User: What chemical problem does this site pose for a binder?

Model: The target, a bacterial pyridoxamine 5'-phosphate oxidase N-terminal domain-containing protein, presents a helix that mixes nonpolar and acidic side chains, next to a proline-rich loop. A binder has to cover the greasy patches while accommodating the charges and exposed backbone around them. All structures and binding changes here are computed by a model rather than measured.

User: The target sequence is: MHHKPSRKDIHSYLTDLSLAVLATVGSDNTPYTATVFFTTDEDLNFYLMTKSSTQKFLNLEHNKNVALATIDAHTIKTVQVKGTVEKITDTDITTRIVEALAEKSVVGGISYWPPPLSKIQKGEIVVLKITPTWLRYADYSNPSEKEEEVFHQIIP

The starting design, an 87-residue minibinder, is: MSHHHHHHHSSRRIRRRAEEAAREVLRELAEEIDPNDPDAKKYALLALIALLRDDPSLTDEEARQAWKIAKDLIRDELERRRRRARQ

Computed backbone of the complex, before any changes:
């Protein structure tokens, strides 16, 4: 018998992940996707940073609705999110978020992100908060035939 | 077939690398960013990651350890500079 995971269980799982696919909607009503580093808080809000010149950021000026799916290279588990995005501008908050995101990006080989300091312009980096309106956890490694033991809607 | 003793004092090498990285980031920051920019710490953290992830002398775990040391060194130095500048 599987227990429905708590928000704390989901947060703990997400802490071990670094990457997700973010979906945004352009002014032409077509979908766009991008791979992003993310971090979360205990309320399961998602935070990411991006260049203000990216298509994903330009899309958000038009449509605040987003979707997100986590990437888990080691298991067949995922967290899927529908939510709304807002830009965070408070210096203390954004500094903590950038620090957390930077820590997740320190491992591994050569990576495009973040770029060298000489290529970063003032005001080019924005921090985004996604507040979930819907969030589902799935564990496809679960041998159960019952969907409610594989899929767990956490928000609402 | 015994496993060698884990060498936590090898953290001296990692600490030295972290200190070098912090100094390089702070020097580069002074060249590129207004010292009074409220975002200076964020830019410093991003520059630090770029520097450490590409260092072939560090394993992934060592880079993470160096990051934790260097970010605190940078924070402390930026706070020290802000205090001096508030005259």
């Amino acid at each position: 018998m599987h227990h429905k995971p708590s928000r704390k269980d989901i947060h703990s799982y997400l802490t071990d992940l670094s990457l997700a696919v973010l979906a945004t909607v352009g002014s032409d009503n077509t979908p766009y996707t991008a791979t992003v580093f993310f971090t979360t808080d205990e309320d399961l809000n998602f935070y990411l940073m991006t260049k203000s010149s990216t298509q994903k950021f330009l899309n958000l000026e038009h449509n605040k609705n987003v979707a997100l799916a986590t990437i888990d290279a080691h298991t067949i588990k995922t967290v899927q999110v529908k939510g709304t995005v807002e830009k965070i501008t408070d210096t203390d908050i954004t500094t903590r978020i950038v620090e957390a995101l930077a820590e997740k990006s320190v491992v591994g080989g050569i990576s495009y992100w973040p770029p060298p300091l000489s290529k970063i312009q003032k005001g080019e980096i924005v921090v985004l908060k996604i507040t979930p309106t819907w969030l589902r956890y799935a564990d496809y490694s679960n041998p159960s035939e019952k969907e409610e033991e594989v899929f767990h809607q956490i928000i609402p | 077939m015994s496993h060698h003793h884990h060498h936590h004092h090898s953290s001296r090498r990692i600490r030295r690398r972290a200190e070098e990285a912090a100094r390089e980031v702070l020097r580069e920051l002074a060249e590129e960013i207004d010292p009074n920019d409220p975002d200076a710490k964020k830019y410093a953290l991003l520059a630090l990651i770029a520097l450490l992830r590409d260092d072939p002398s560090l394993t992934d775990e060592e880079a993470r350890q160096a990051w934790k040391i260097a970010k605190d060194l940078i924070r402390d130095e930026l706070e020290r500079r802000r205090r001096r500048a508030r005259q």

What does D37Q+R53H do to the binder?

Model: It is predicted to be very damaging. In the starting design, loop residue D37 rests against target K122, while R53, on helix 2, contacts target V106 and S111 and hydrogen-bonds to the backbone of S111 and W113. The mutant cannot be placed reliably on the target. Histidine may be too short to make those bonds, though the substitutions are not tested separately.

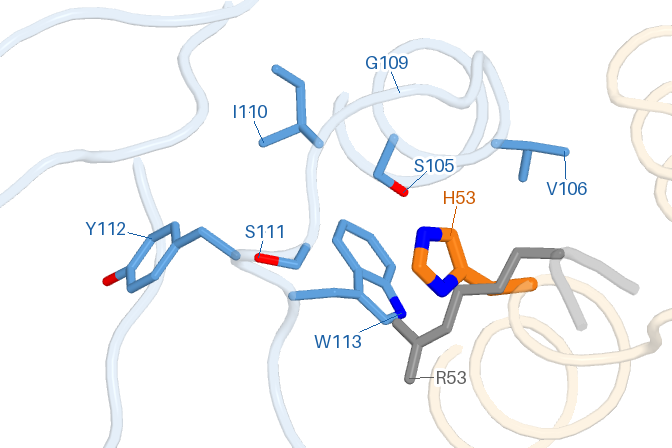
R53H near target V106, S111 and W113, with the old side chain gray, the new one orange and target residues blue. The close-ups each come from a single predicted structure, whose polar contacts are dashed; the text goes by what most predictions agree on, which may be fewer bonds.

User: What about R53T+D60R?

Model: This mutant ranks lower. T53 still reaches target V106 but gives up arginine's backbone hydrogen bonds. On helix 3, position 60 trades target V107 for G109. Elsewhere, binder P38 meets target T91, and binder K42 loses its hydrogen bond to T94. The lost bonds are a plausible cost.

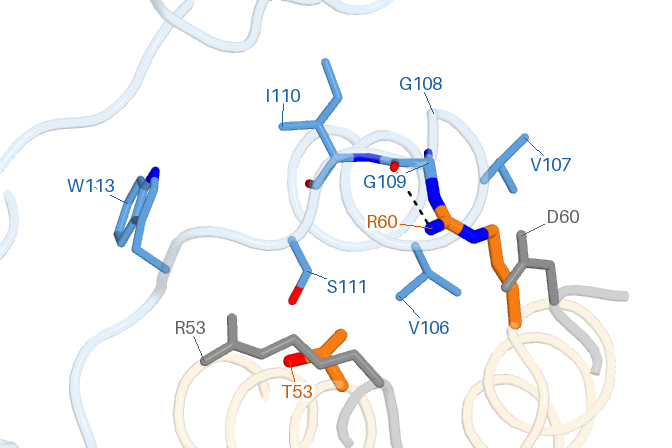
R53T and D60R beside target V106, V107, G109, S111 and W113.

User: And L46Y+R53M?

Model: Predicted binding is sharply reduced, and no dependable pose emerges. Binder L46, on helix 2, normally nestles among target M49, V98, P114 and I120. Tyrosine brings bulk and a hydroxyl to that nonpolar hollow, while methionine cannot donate R53's hydrogen bonds. Either could be responsible.

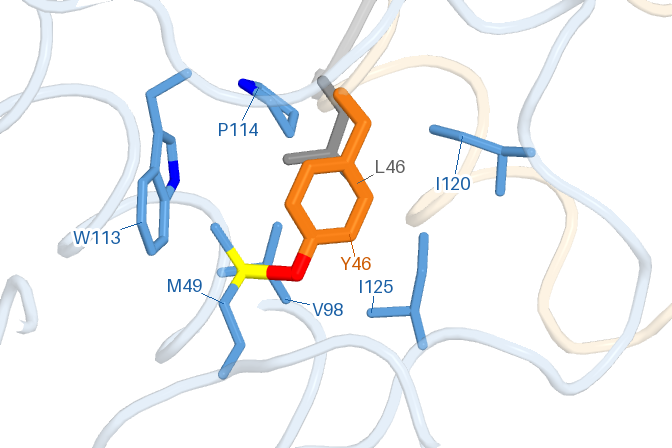
L46Y with target M49, V98, P114 and I120.

User: How does Y43L+R64F fare?

Model: It ranks far lower. Binder Y43, on helix 2, lies against target I120 and K122 and hydrogen-bonds to the G123 backbone. Leucine lacks the hydroxyl and only grazes L117 and I120. On helix 3, F64 covers target E103, V106 and V107, where arginine merely brushed V106. Binder K42's bond to T94 and D60's contact with V107 both disappear.

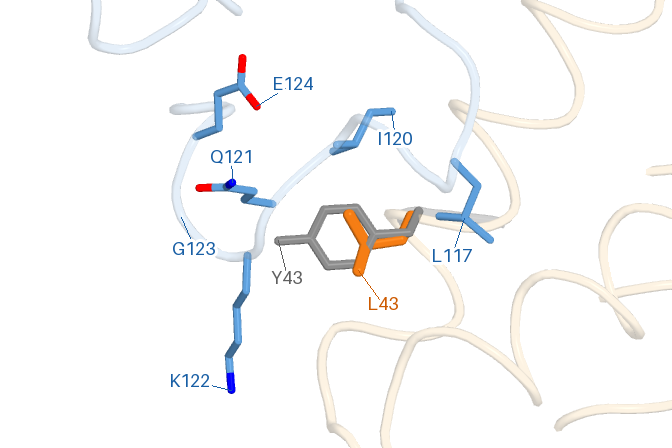
Y43L beside target L117, I120, K122 and G123.

User: What happens with K42Y?

Model: This substitution alone is predicted to be very harmful. Binder K42, on helix 2, runs along target T94, T95 and V98 and hydrogen-bonds to T94. With tyrosine, the model finds no convincing arrangement. A slim, flexible chain with a polar tip probably suits this spot better than a rigid ring.

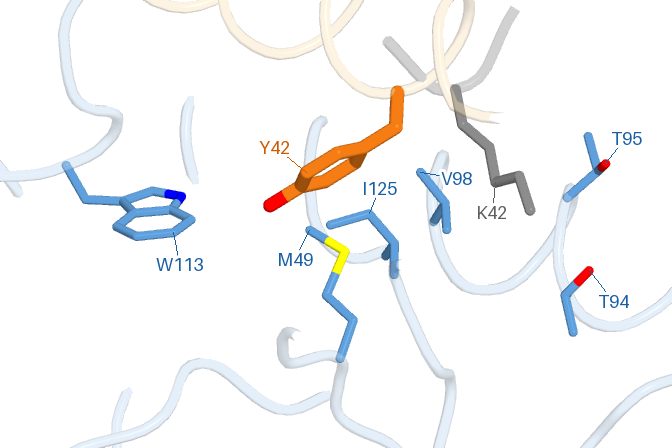
K42Y near target T94, T95 and V98.

User: What about K41A+R64L?

Model: The pair is predicted to be advantageous and becomes the working design. On helix 2, A41 retains only a trace of lysine's contact with target T95. L64 settles against target E103, and binder W67 gains contact with E99. Removing two long, charged side chains may let the helices seat better, but neither substitution can take the credit alone.

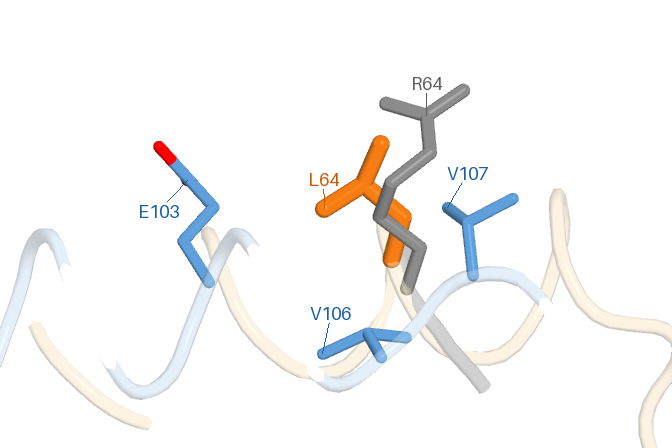
R64L with target E103, V106 and V107.

User: On that background, what does L46F+D60H do?

Model: Predicted binding is greatly reduced. F46 keeps leucine's contacts with target M49, P114 and I125 but loses V98, while H60 only skims V106, V107 and G109. Binder L45 picks up V98 and L64 picks up V107, but W67 leaves E99. The ring at 46 may fit poorly enough to shift the binder, although H60 could contribute.

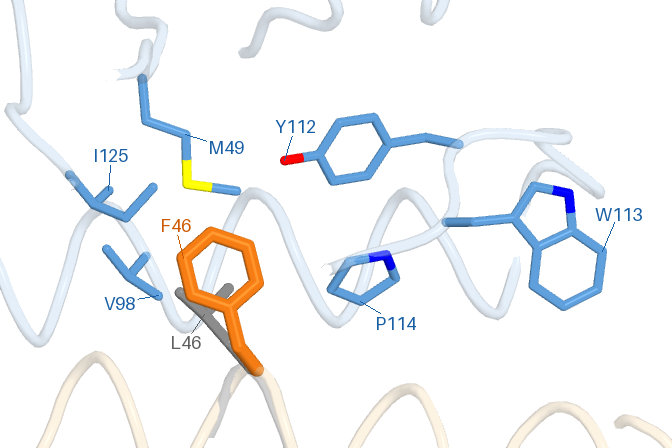
L46F among target M49, V98, P114 and I125.

User: And V25W, on helix 1?

Model: It is predicted to be harmful. Valine and tryptophan both make only glancing contact with target L117, so the larger ring adds little there. Binder L45 gains contact with target V98, and R53 and D60 with V106, which leaves the decline unexplained.

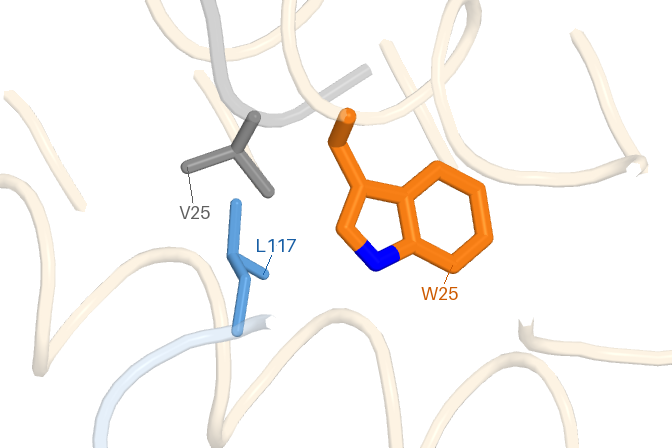
V25W near target L117.

User: What about P38H, in the loop before helix 2?

Model: The mutant ranks much lower. Either residue just brushes target T91, and binder R53 even gains a hydrogen bond to the target I110 backbone. The contacts do not account for the drop; perhaps proline's rigidity holds the binder loop in shape.

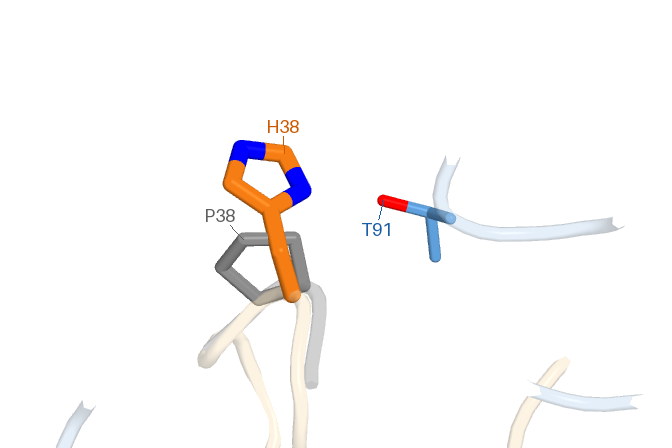
P38H next to target T91.

User: How does Y43I+L64F compare?

Model: It is predicted to be severely damaging. In the working design, Y43 contacts target L117, I120 and I125 and bonds to the G123 backbone; isoleucine keeps only I120. F64 spreads from target E103 onto V106 and V107. Binder D37 meets K122, and D39 and R53 gain backbone hydrogen bonds to G123 and P114, evidently without compensating.

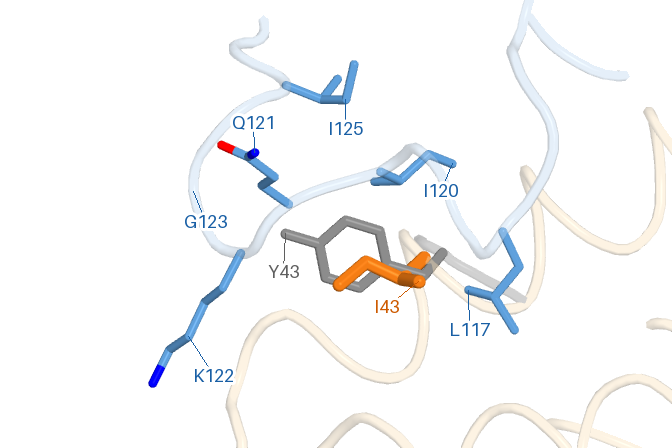
Y43I with target L117, I120, G123 and I125.

User: And K42R+I49N?

Model: Predicted binding is heavily reduced, with no trustworthy pose. Arginine keeps K42's charge but puts a broader tip beside target T94. Binder I49, on helix 2, contacts target A102, V106 and P114, a nonpolar patch offering little to asparagine's amide. Their separate effects are unknown.

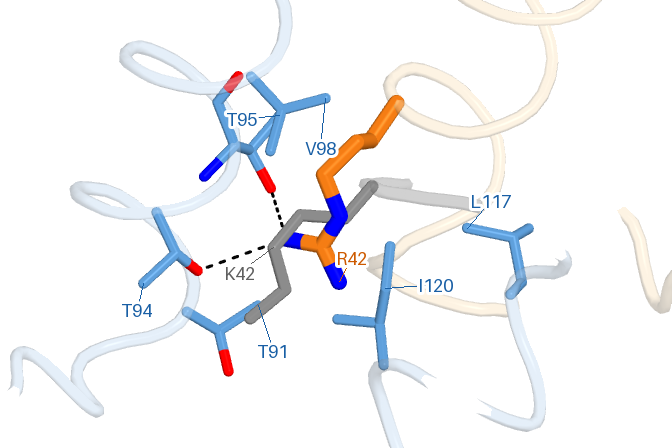
K42R near target T94, T95 and V98.

User: What does R53H+D60K give?

Model: It ranks far below the working design, where R53 only lightly touches target S105, V106, S111 and W113. H53 contacts S111 and bonds to the I110 backbone, while position 60 moves from grazing V106 to resting on G109. Binder L64 gains V107, but L46 loses P114. That loss in the nonpolar center may outweigh the new contacts.

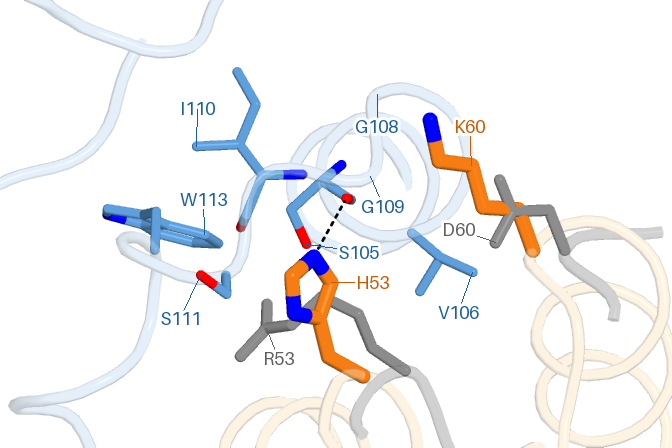
R53H and D60K beside target V106, G109, I110 and S111.

User: What about L64F by itself?

Model: It is predicted to be strongly damaging, although phenylalanine keeps leucine's contact with target E103 and adds V106. A rigid ring may prop helix 3 in a less favorable position. F64 could therefore explain much of the decline in both Y43 mutants, leaving the value of Y43 itself uncertain.

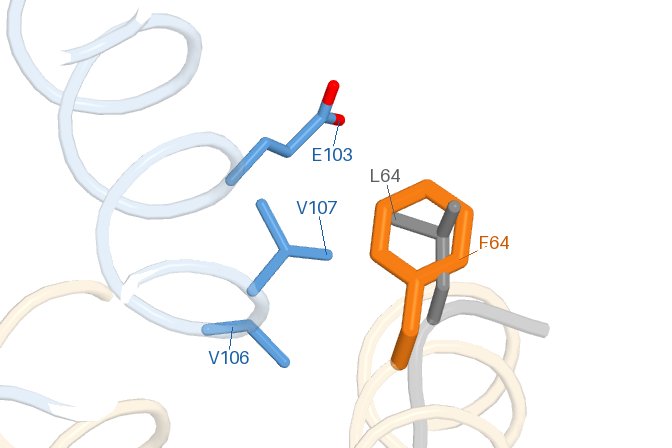
L64F against target E103, V106 and V107.

User: And L29E+I49E?

Model: The pair ranks much lower and yields no credible pose. Binder L29, on helix 1, ordinarily leans on target L117, and I49 on A102, V106 and P114. Both substitutions aim a negative charge at nonpolar surface, where shedding water is likely to be costly.

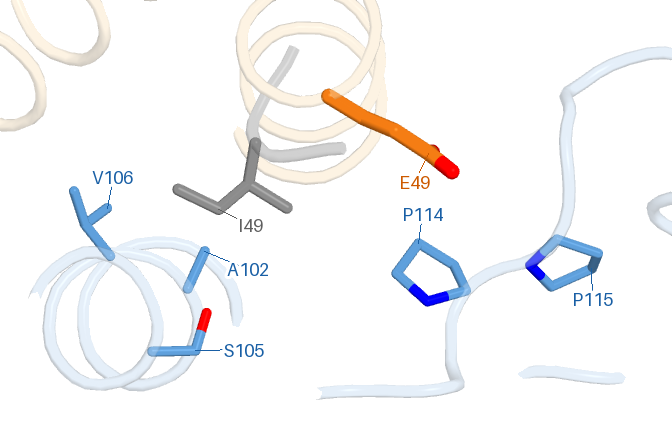
I49E near target A102, V106 and P114, with the mutant laid onto the earlier design's pose.

User: What does I49A do?

Model: Predicted binding is improved, so I49A joins K41A+R64L in the working design. Alanine keeps target A102 and relinquishes V106 and P114, while binder R53 and W67 now press against V106. A smaller, helix-favoring residue seems to let its neighbors close in on the target.

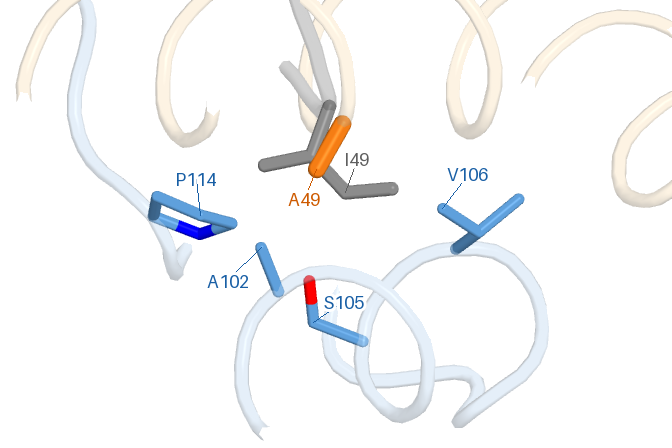
I49A with target A102, V106 and P114.

User: What about A49K?

Model: It is predicted to be harmful. Lysine extends beyond target A102 to S105 and V106 and hydrogen-bonds to the W113 backbone. Binder D72 also comes close to target E99, pairing like charges. That repulsion, or squeezing a long charged chain into a spot that suits alanine, may cancel the gains.

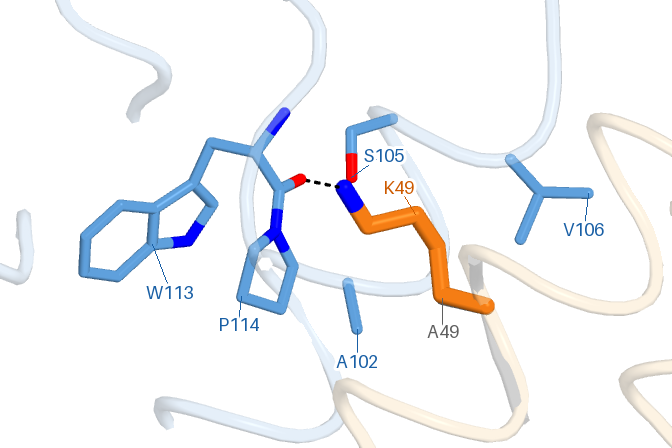
A49K beside target A102, S105, V106 and W113.

User: And A49G+L64Y?

Model: This mutant ranks far lower. Glycine loses target A102, only grazes V106 and may loosen helix 2. L64, which in this working design contacts target V106 and V107, becomes a tyrosine that keeps V107 and hydrogen-bonds to E103. Binder R53 gains I110, but D60 loses V107 and W67 loses E99. The result echoes L64F, though glycine may share the blame.

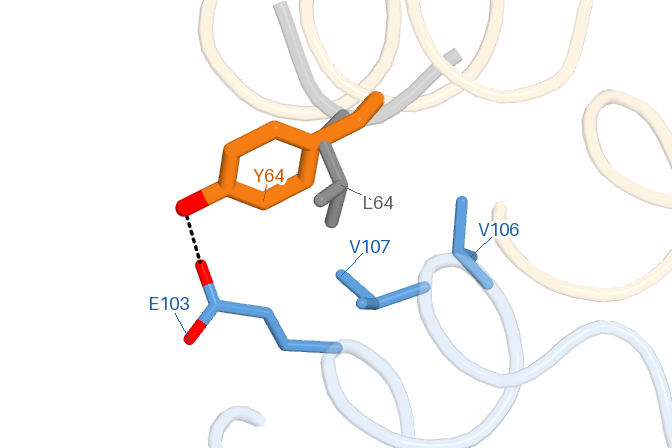
L64Y near target E103, V106 and V107.

User: How does I33V+W67Y fare?

Model: It is predicted to be helpful, and both substitutions are kept. Loop residue V33 brushes target K122 as well as L117. On helix 3, Y67 retains tryptophan's contacts with target A102, E103 and V106, and swaps packing against E99 for a hydrogen bond to its backbone. Binder D39 now contacts I125 and bonds to its backbone, and Y43 reaches target K51. The added bonds may explain the gain, which belongs to the pair.

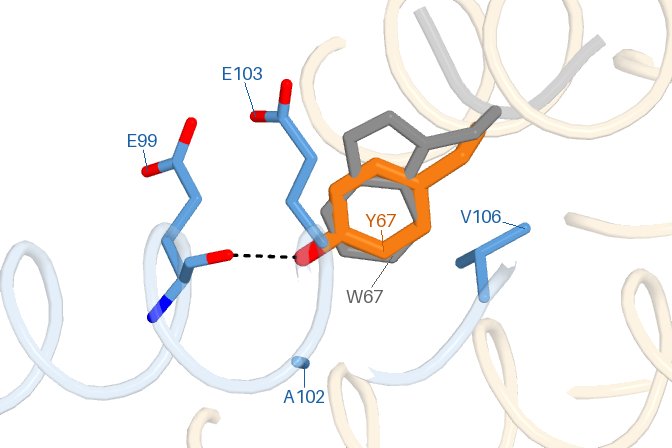
W67Y with target E99, A102, E103 and V106.

User: Which design is best overall?

Model: The one carrying I33V+K41A+I49A+R64L+W67Y ranks far higher than the start and has a confidently predicted interface. Its sequence is: MSHHHHHHHSSRRIRRRAEEAAREVLRELAEEVDPNDPDAAKYALLALAALLRDDPSLTDEEALQAYKIAKDLIRDELERRRRRARQ

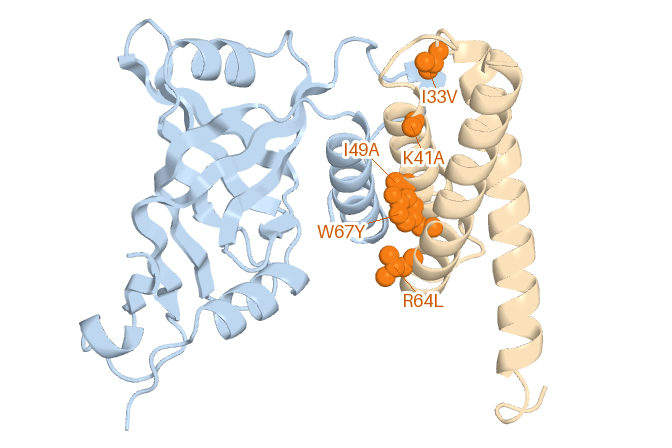
The whole final complex, with the target pale blue, the binder pale orange and side chains that differ from the start as orange spheres.

User: So what does this target want from a binder?

Model: The predictions favor a closely fitted nonpolar center on helix 2: leucine at 46 against target M49, V98, W113 and P114, and a small alanine at 49 against A102. Binder L29 and A47 cover target L117.

Around that center, they favor side chains that combine packing with hydrogen bonding: K42 to target T94, Y43 to the G123 backbone, R53 to the backbone of S111, W113 and P114, and Y67 to the E99 backbone. Of these, only K42 is tested alone. Helix 3 suits leucine at 64, with K68 and K71 forming salt bridges to target E103 and E99. Binder D72 and R75 remain near like charges, target E99 and R96, and are untested.

The predictions disfavor tyrosine at 42, aromatic rings at 64, tryptophan at 25, histidine in place of P38 and lysine at 49. Paired substitutions also argue, less directly, against rings at 46, acids at 29 or 49, and replacing R53. Extra contacts often accompany a lower rank here, so fit appears to matter more than bulk.